The target is a flavin oxidoreductase from Alphaproteobacteria.

Target sequence: MRQVAATVTVVTTEGASGRVGATVSAFTSLSADPPSVLVCLRADSRIARAVVENGVFCVNILPEDAVEVARAFSGPSPADPADRFAGLAIAPGRHGPRLPRATAFACTLTGHMLHATHAICIGTVEGLTVAGARPLTYLRGAYHRLHPHEG

Starting binder sequence: MSILEKREEILDRLFEEFRKEVPEEDRENYELAKAVFEVVIIYADNRGVDLEEAIERALEFFEEEEGFSEELLEILKRIAKRFLEEVKKQ

Folding the sequences together gives this model.
Amino acid sequence: MRQVAATVTVVTTEGASGRVGATVSAFTSLSADPPSVLVCLRADSRIARAVVENGVFCVNILPEDAVEVARAFSGPSPADPADRFAGLAIAPGRHGPRLPRATAFACTLTGHMLHATHAICIGTVEGLTVAGARPLTYLRGAYHRLHPHEG
Amino acid sequence: MSILEKREEILDRLFEEFRKEVPEEDRENYELAKAVFEVVIIYADNRGVDLEEAIERALEFFEEEEGFSEELLEILKRIAKRFLEEVKKQ
Repeated sequence: MRQVAATVTVVTTEGASGRVGATVSAFTSLSADPPSVLVCLRADSRIARAVVENGVFCVNILPEDAVEVARAFSGPSPADPADRFAGLAIAPGRHGPRLPRATAFACTLTGHMLHATHAICIGTVEGLTVAGARPLTYLRGAYHRLHPHEG
Repeated sequence: MSILEKREEILDRLFEEFRKEVPEEDRENYELAKAVFEVVIIYADNRGVDLEEAIERALEFFEEEEGFSEELLEILKRIAKRFLEEVKKQ
């Protein structure tokens, strides 16, 4: 029974390959000491190549009212990857841009493997921005918080 | 043989042992799970991260991933338990 709701996150990075971001549905805090996170990115995606090339990334846990942001960072990458950031009040940083009102883990890429389907990425957390809002969650193919009744 | 090499051998053997139990539709995710455990084992060795904690957190990651069936998750949990038991005997 696959009943665990996942927090909705957007992985962002910036460097020589520009500003890139993509929504992911799975993220875990791999270790508290050193503080470390695990994400998997599709191997053929622009975000996977950019994270590996830039060597840094942010994990942005979206606030519960940010379904439009989650959708903007989902699906095939636009021709100009920076278009996904248009209109957002991002905060720049050495580990990539932070999205507004997100809890953000600023990471150095310290472990990775390119697998046939995914880039498996482990980041050591260098900084943390904590948001006060409850997180957006994803369960059974739907974002939760937008519908008054279970759909 | 180094501690890391011994752990990698244990992991390889366990994933081979359980392969026949894996439904055909889960085979791609089974191999992804093996790759994740490989990265975690190497990372734990390189950074001094507690191996048992890191393996347990990787299982939580698989539970969140939509494509991992309950059947596959149960197999992965059994592998993780066996792996950690065998590592402790090293």

All structures and binding outcomes described here are computational predictions, and none was measured.

## Candidate 1

Y43H+E53V+F61Y left the modelled interaction about the same, and the starting design was kept. In binder helix 2, H43 lost the tyrosine's hydrogen bonds to target S36 and T124 but formed one to S31. In helix 3, V53 made no steady contact, while Y61 covered the same target residues as the phenylalanine. Opposing effects may have cancelled.

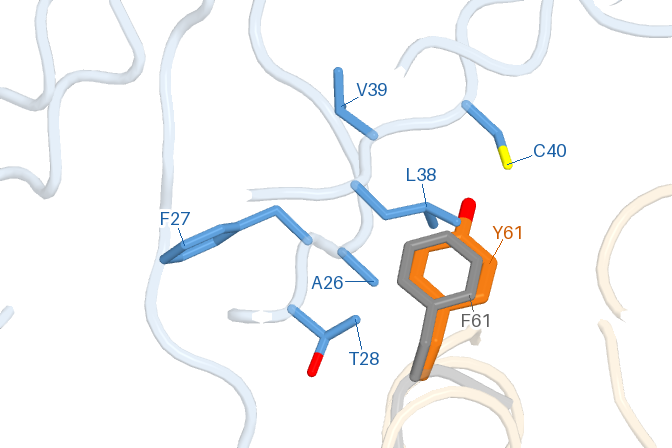
F61Y beside target A26, F27, T28, L38, V39 and C40, with the old side chain gray, the new one orange and target residues blue. These views use one predicted model apiece and draw its polar contacts as dashes; the text goes by what most predictions agree on, which may be fewer bonds.

## Candidate 2

E53F strengthened the modelled interaction and was carried forward. The glutamate had only grazed target L30, S31 and A32, whereas the ring lay against L30 and S31, probably burying more nonpolar surface. Binder R57 also gained a hydrogen bond to target T28.

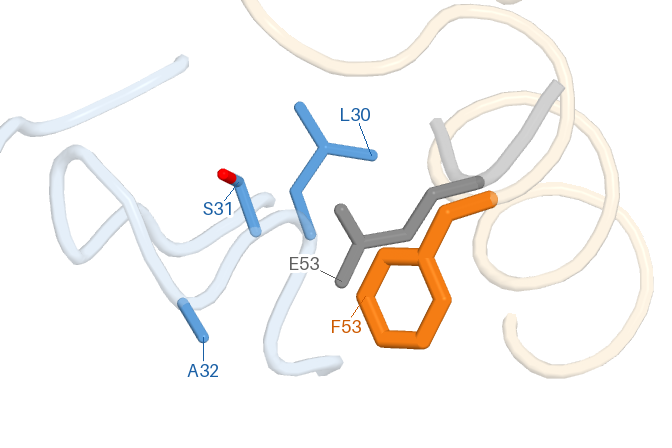
E53F beside target L30, S31 and A32.

## Candidate 3

With V39F, the modelled interaction became much weaker. This helix 2 position kept its contacts with target M113, I120 and I122 and added G111 and H112. However, binder Y43 lost target T110 and its hydrogen bond to T124, and binder F53 lost target S31. In this background, the larger ring may have displaced its neighbours.

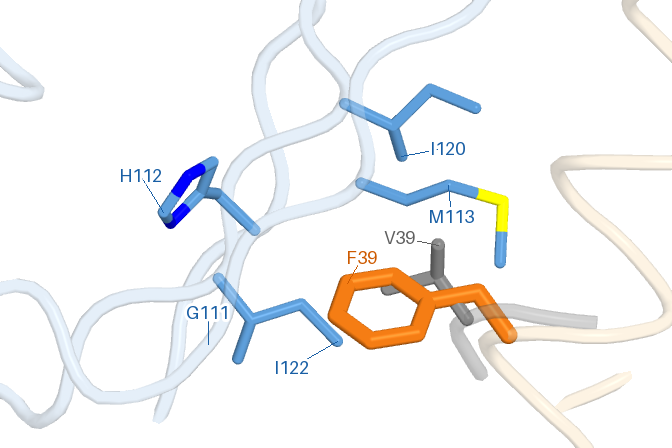
V39F beside target G111, H112, M113, I120 and I122.

## Candidate 4

R57G also made the modelled interaction far weaker. The helix 3 arginine had hydrogen-bonded to target T28 and the S29 backbone and rested against S29 and L30. Glycine offered only a backbone bond to T28, and binder Y43 and A54 lost touch with target L30, suggesting that the arginine supported the surrounding packing in this design.

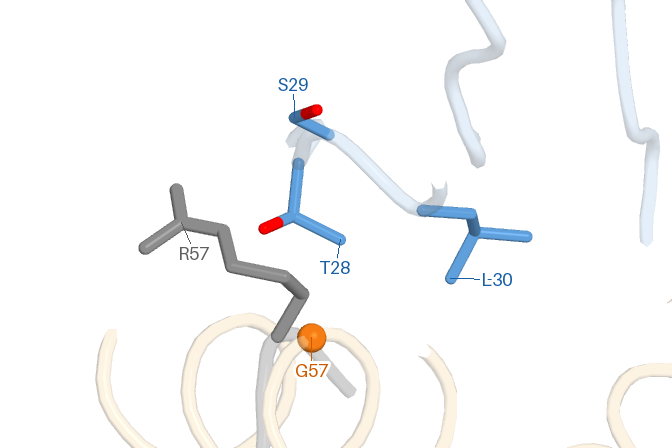
R57G beside target T28, S29 and L30.

## Candidate 5

The modelled interaction weakened sharply with F61N, and the binder could not be placed reliably. The phenylalanine had covered target A26, F27, T28, L38, V39 and C40. A small polar amide was probably a poor match for this largely nonpolar patch.

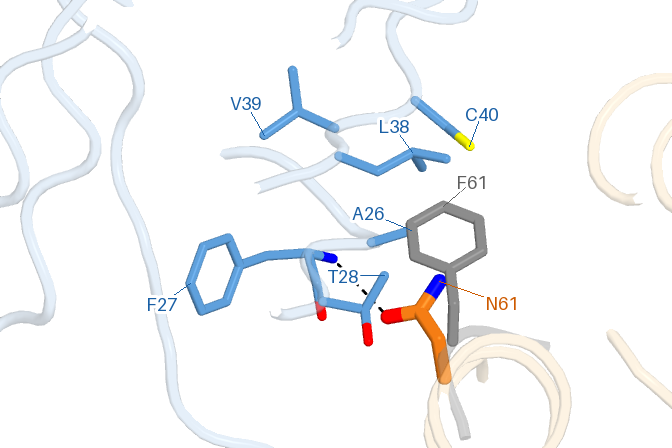
F61N beside target A26, F27, T28, L38, V39 and C40.

## Candidate 6

E31Q+L32P+A54E gave a much weaker modelled interaction, with no dependable pose. Binder E31 had only brushed target H115, but L32 had contacted H115, H118 and I120, and A54 had sat against L30. Proline could have disrupted helix 2, and glutamate could have put a charge against the target leucine. These effects were not separated.

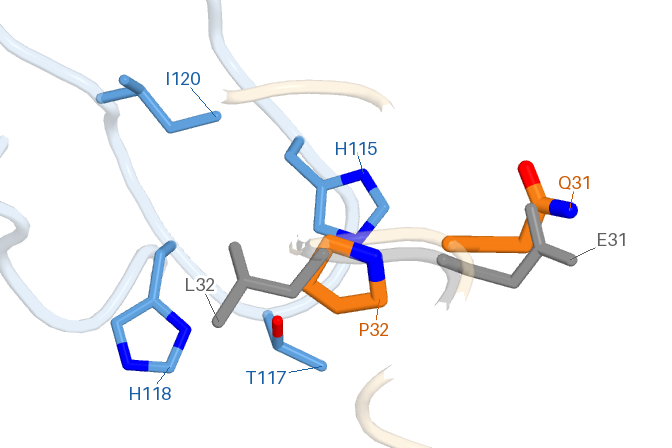
L32P and E31Q, laid onto the earlier design's pose, beside target H115, T117, H118 and I120.

## Candidate 7

For E31A+Y43Q+E66D, the modelled interaction was again far weaker and the pose uncertain. Binder E31 and E66 had been marginal contacts, whereas Y43 had touched target L30, S36, T110 and I122 and hydrogen-bonded to S36 and T124. Loss of the ring was a plausible cause, though it was not isolated.

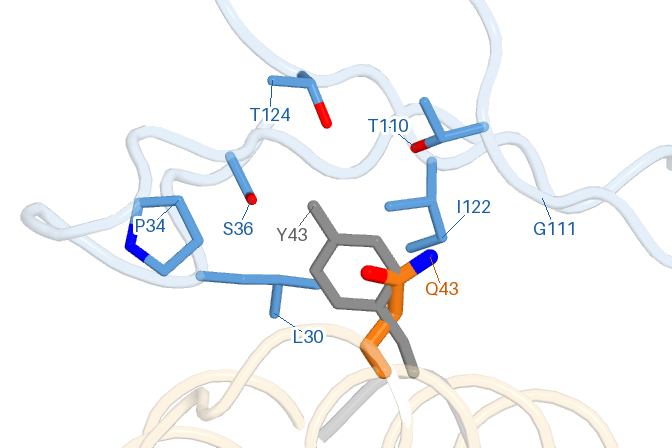
Y43Q beside target L30, P34, S36, T110, G111, I122 and T124.

## Candidate 8

E60L produced a stronger modelled interaction and joined E53F in the best design so far. Neither side chain at this helix 3 position touched the target steadily, and binder Y43 lost its contact with target L30. The contacts did not explain the gain.

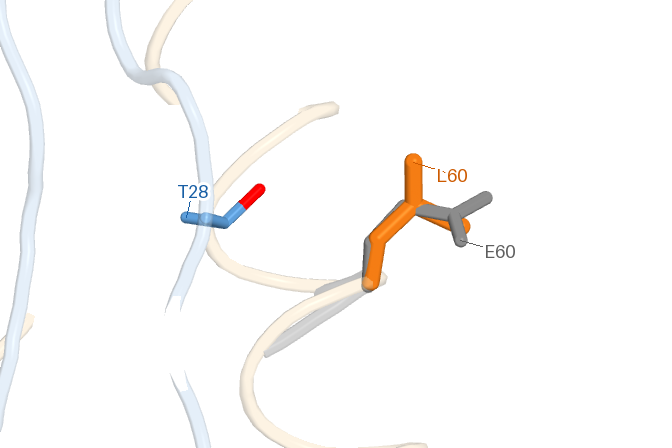
E60L near target T28.

## Candidate 9

E64Q made little difference to the modelled interaction and was not kept. The glutamate, in helix 3, had touched target A6 and A26 and formed hydrogen bonds with R2 and the F27 backbone. Glutamine retained only the A6 contact, so the others appeared dispensable.

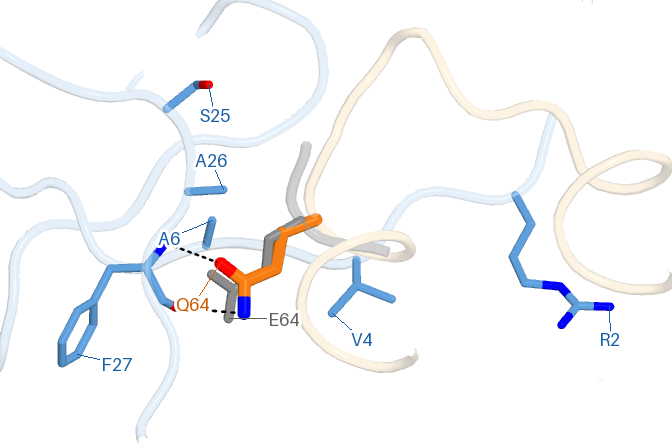
E64Q beside target R2, V4, A6, S25, A26 and F27.

## Candidate 10

A much weaker modelled interaction followed R47F. The ring, in helix 2, kept the arginine's contact with target T110 and added P34, while binder E38 lost target M113. This site may suit a flexible polar side chain, but the contacts alone did not account for so large a loss.

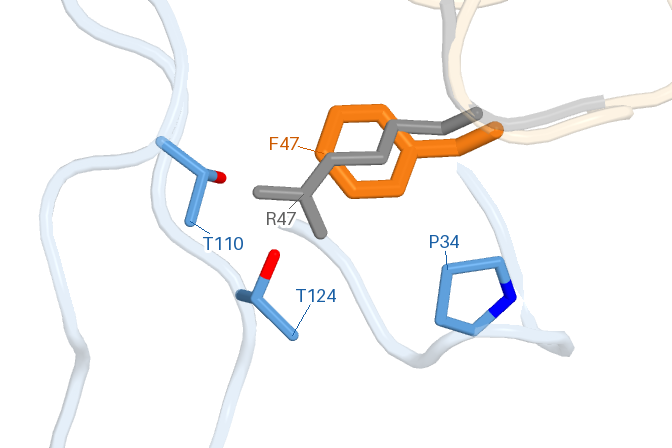
R47F beside target P34, T110 and T124.

## Candidate 11

F53Y left the modelled interaction essentially unchanged, and phenylalanine was retained. Both rings lay against target L30 and S31, and the added hydroxyl found no hydrogen-bond partner on the target.

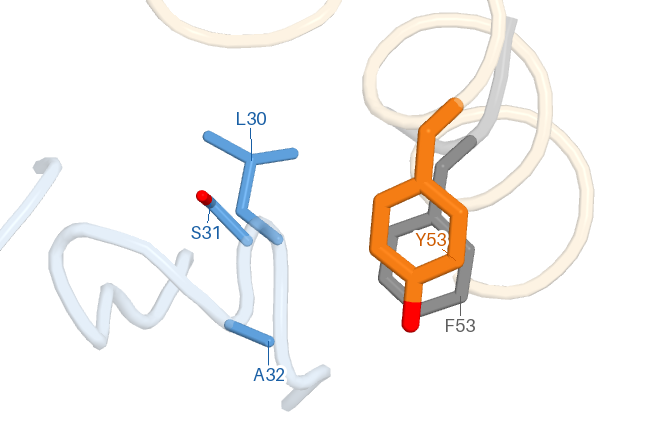
F53Y beside target L30, S31 and A32.

## Candidate 12

R57L greatly weakened the modelled interaction, leaving no reliable pose. Leucine could not reproduce the arginine's hydrogen bonds to target T28 and the S29 backbone, and its branched, nonpolar side chain may have fitted poorly against these polar groups.

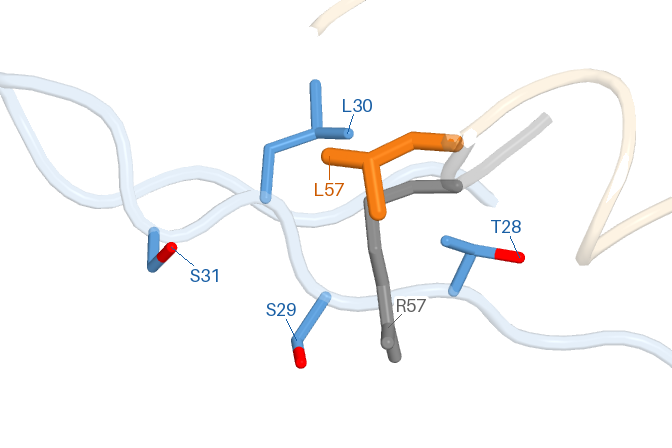
R57L beside target T28, S29, L30 and S31.

## Candidate 13

The modelled interaction held roughly steady with F61I, which was not adopted. Isoleucine still reached target A26, F27, T28 and L38, though not V39 or C40. Set against the asparagine result, this suggested that nonpolar bulk mattered more here than an aromatic ring.

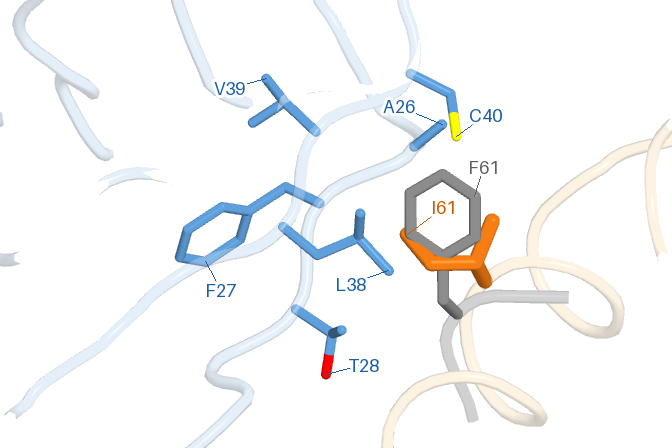
F61I beside target A26, F27, T28, L38, V39 and C40.

## Candidate 14

R47P+F53W+E65Q made the modelled interaction much weaker. Binder W53 kept the contacts with target L30 and S31, but P47 lost T110, and Q65, in a binder loop, lost the hydrogen bond to S25. Binder Y43 also shifted away from target T110 and T124. Proline may have distorted helix 2, although no single edit could be blamed.

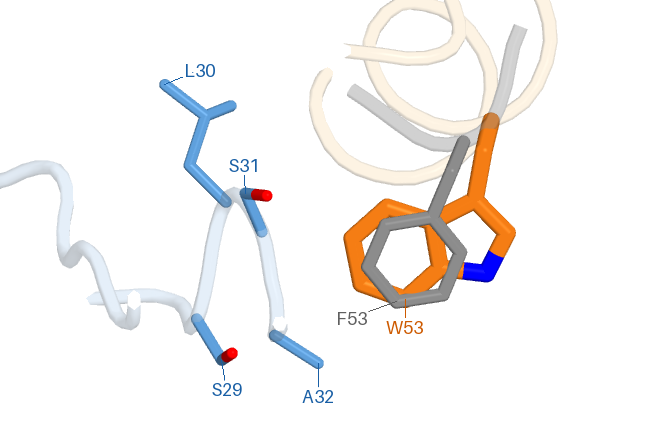
F53W beside target S29, L30, S31 and A32.

## Candidate 15

Under Y43F, the modelled interaction was far weaker. Without the hydroxyl, the hydrogen bonds to target S36 and T124 disappeared, and the ring moved from T110 toward L30 and S31. Together with the tolerated histidine in candidate 1, this suggested that the site favored a ring able to hydrogen-bond.

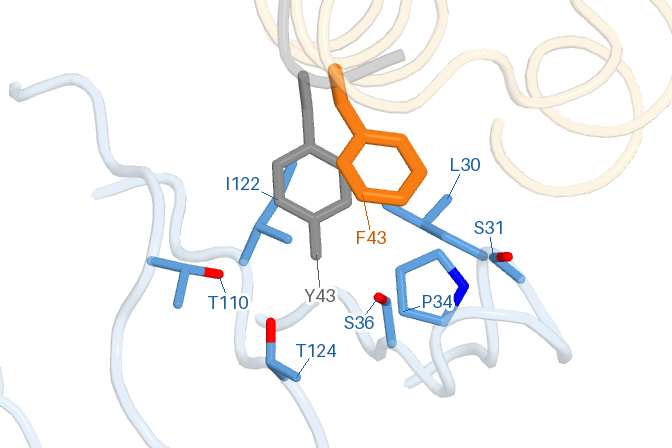
Y43F beside target L30, S31, P34, S36, T110, I122 and T124.

## Candidate 16

V39F+R57G+E65M strengthened the modelled interaction, and all three edits were kept. Binder F39 again spanned target G111, H112, M113, I120 and I122, while G57 barely reached T28 and S29. Binder M65 touched target H118, replacing the glutamate's contacts with S25 and A26. Binder Y43 lost its bond to target S36, but both Y43 and R47 gained hydrogen bonds to T110.

V39F and R57G had each been very unfavorable alone, albeit before E60L was present. The combination may have let the binder settle differently, but no edit could be credited individually.

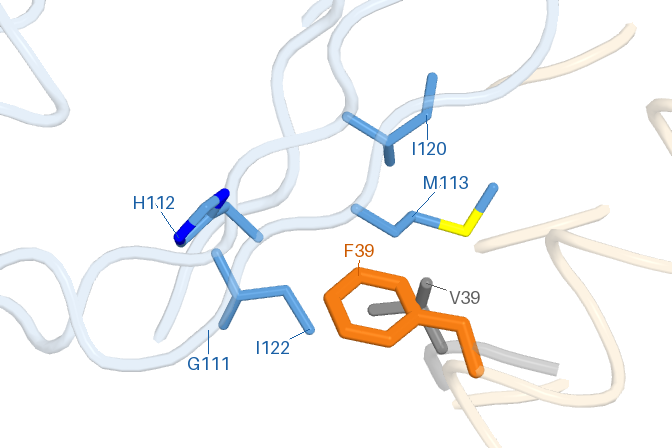
V39F beside target G111, H112, M113, I120 and I122.

## Overall best design

Candidate 16 was the best design, carrying V39F+E53F+R57G+E60L+E65M. Its modelled interaction was much stronger than that of the starting design, and its interface was predicted with confidence.

Final binder sequence: MSILEKREEILDRLFEEFRKEVPEEDRENYELAKAVFEFVIIYADNRGVDLEFAIEGALLFFEEMEGFSEELLEILKRIAKRFLEEVKKQ

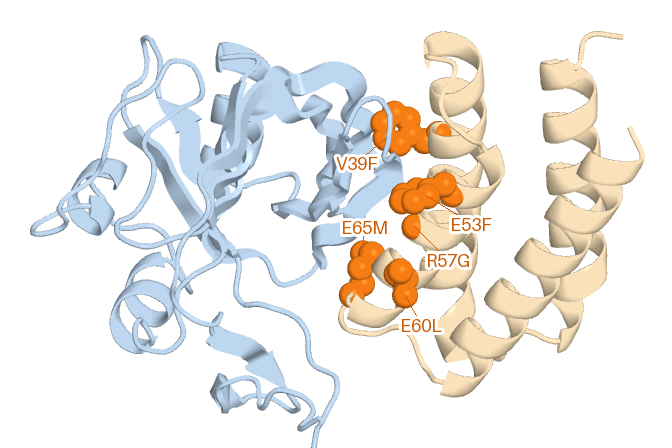
The final complex, with the target pale blue, the binder pale orange and side chains that differ from the start as orange spheres.

## What the predictions favored

The predictions favored nonpolar side chains on binder helices 2 and 3 laid across the target's strands. Position 61 needed hydrophobic bulk against target A26, T28 and L38, and position 53 benefited from phenylalanine or tyrosine against L30 and S31. Binder L32, A35, V36 and residue 39 covered the patch formed by target M113, H115, H118 and I120. Leucine was preferred to glutamate at binder position 60, for no evident reason.

The favored polar contacts came from a hydrogen-bonding ring at binder position 43, with tyrosine retained, and from R47 beside target T110. Arginine at binder position 57 and valine at 39 were preferable to the single replacements tried, and glycine and phenylalanine succeeded there only together, alongside L60 and M65.

The predictions argued against a small polar residue at 61, phenylalanine at 43 or 47, and leucine at 57. Prolines in helix 2 and a charge at 54 also looked best avoided, although they were tested only in combinations.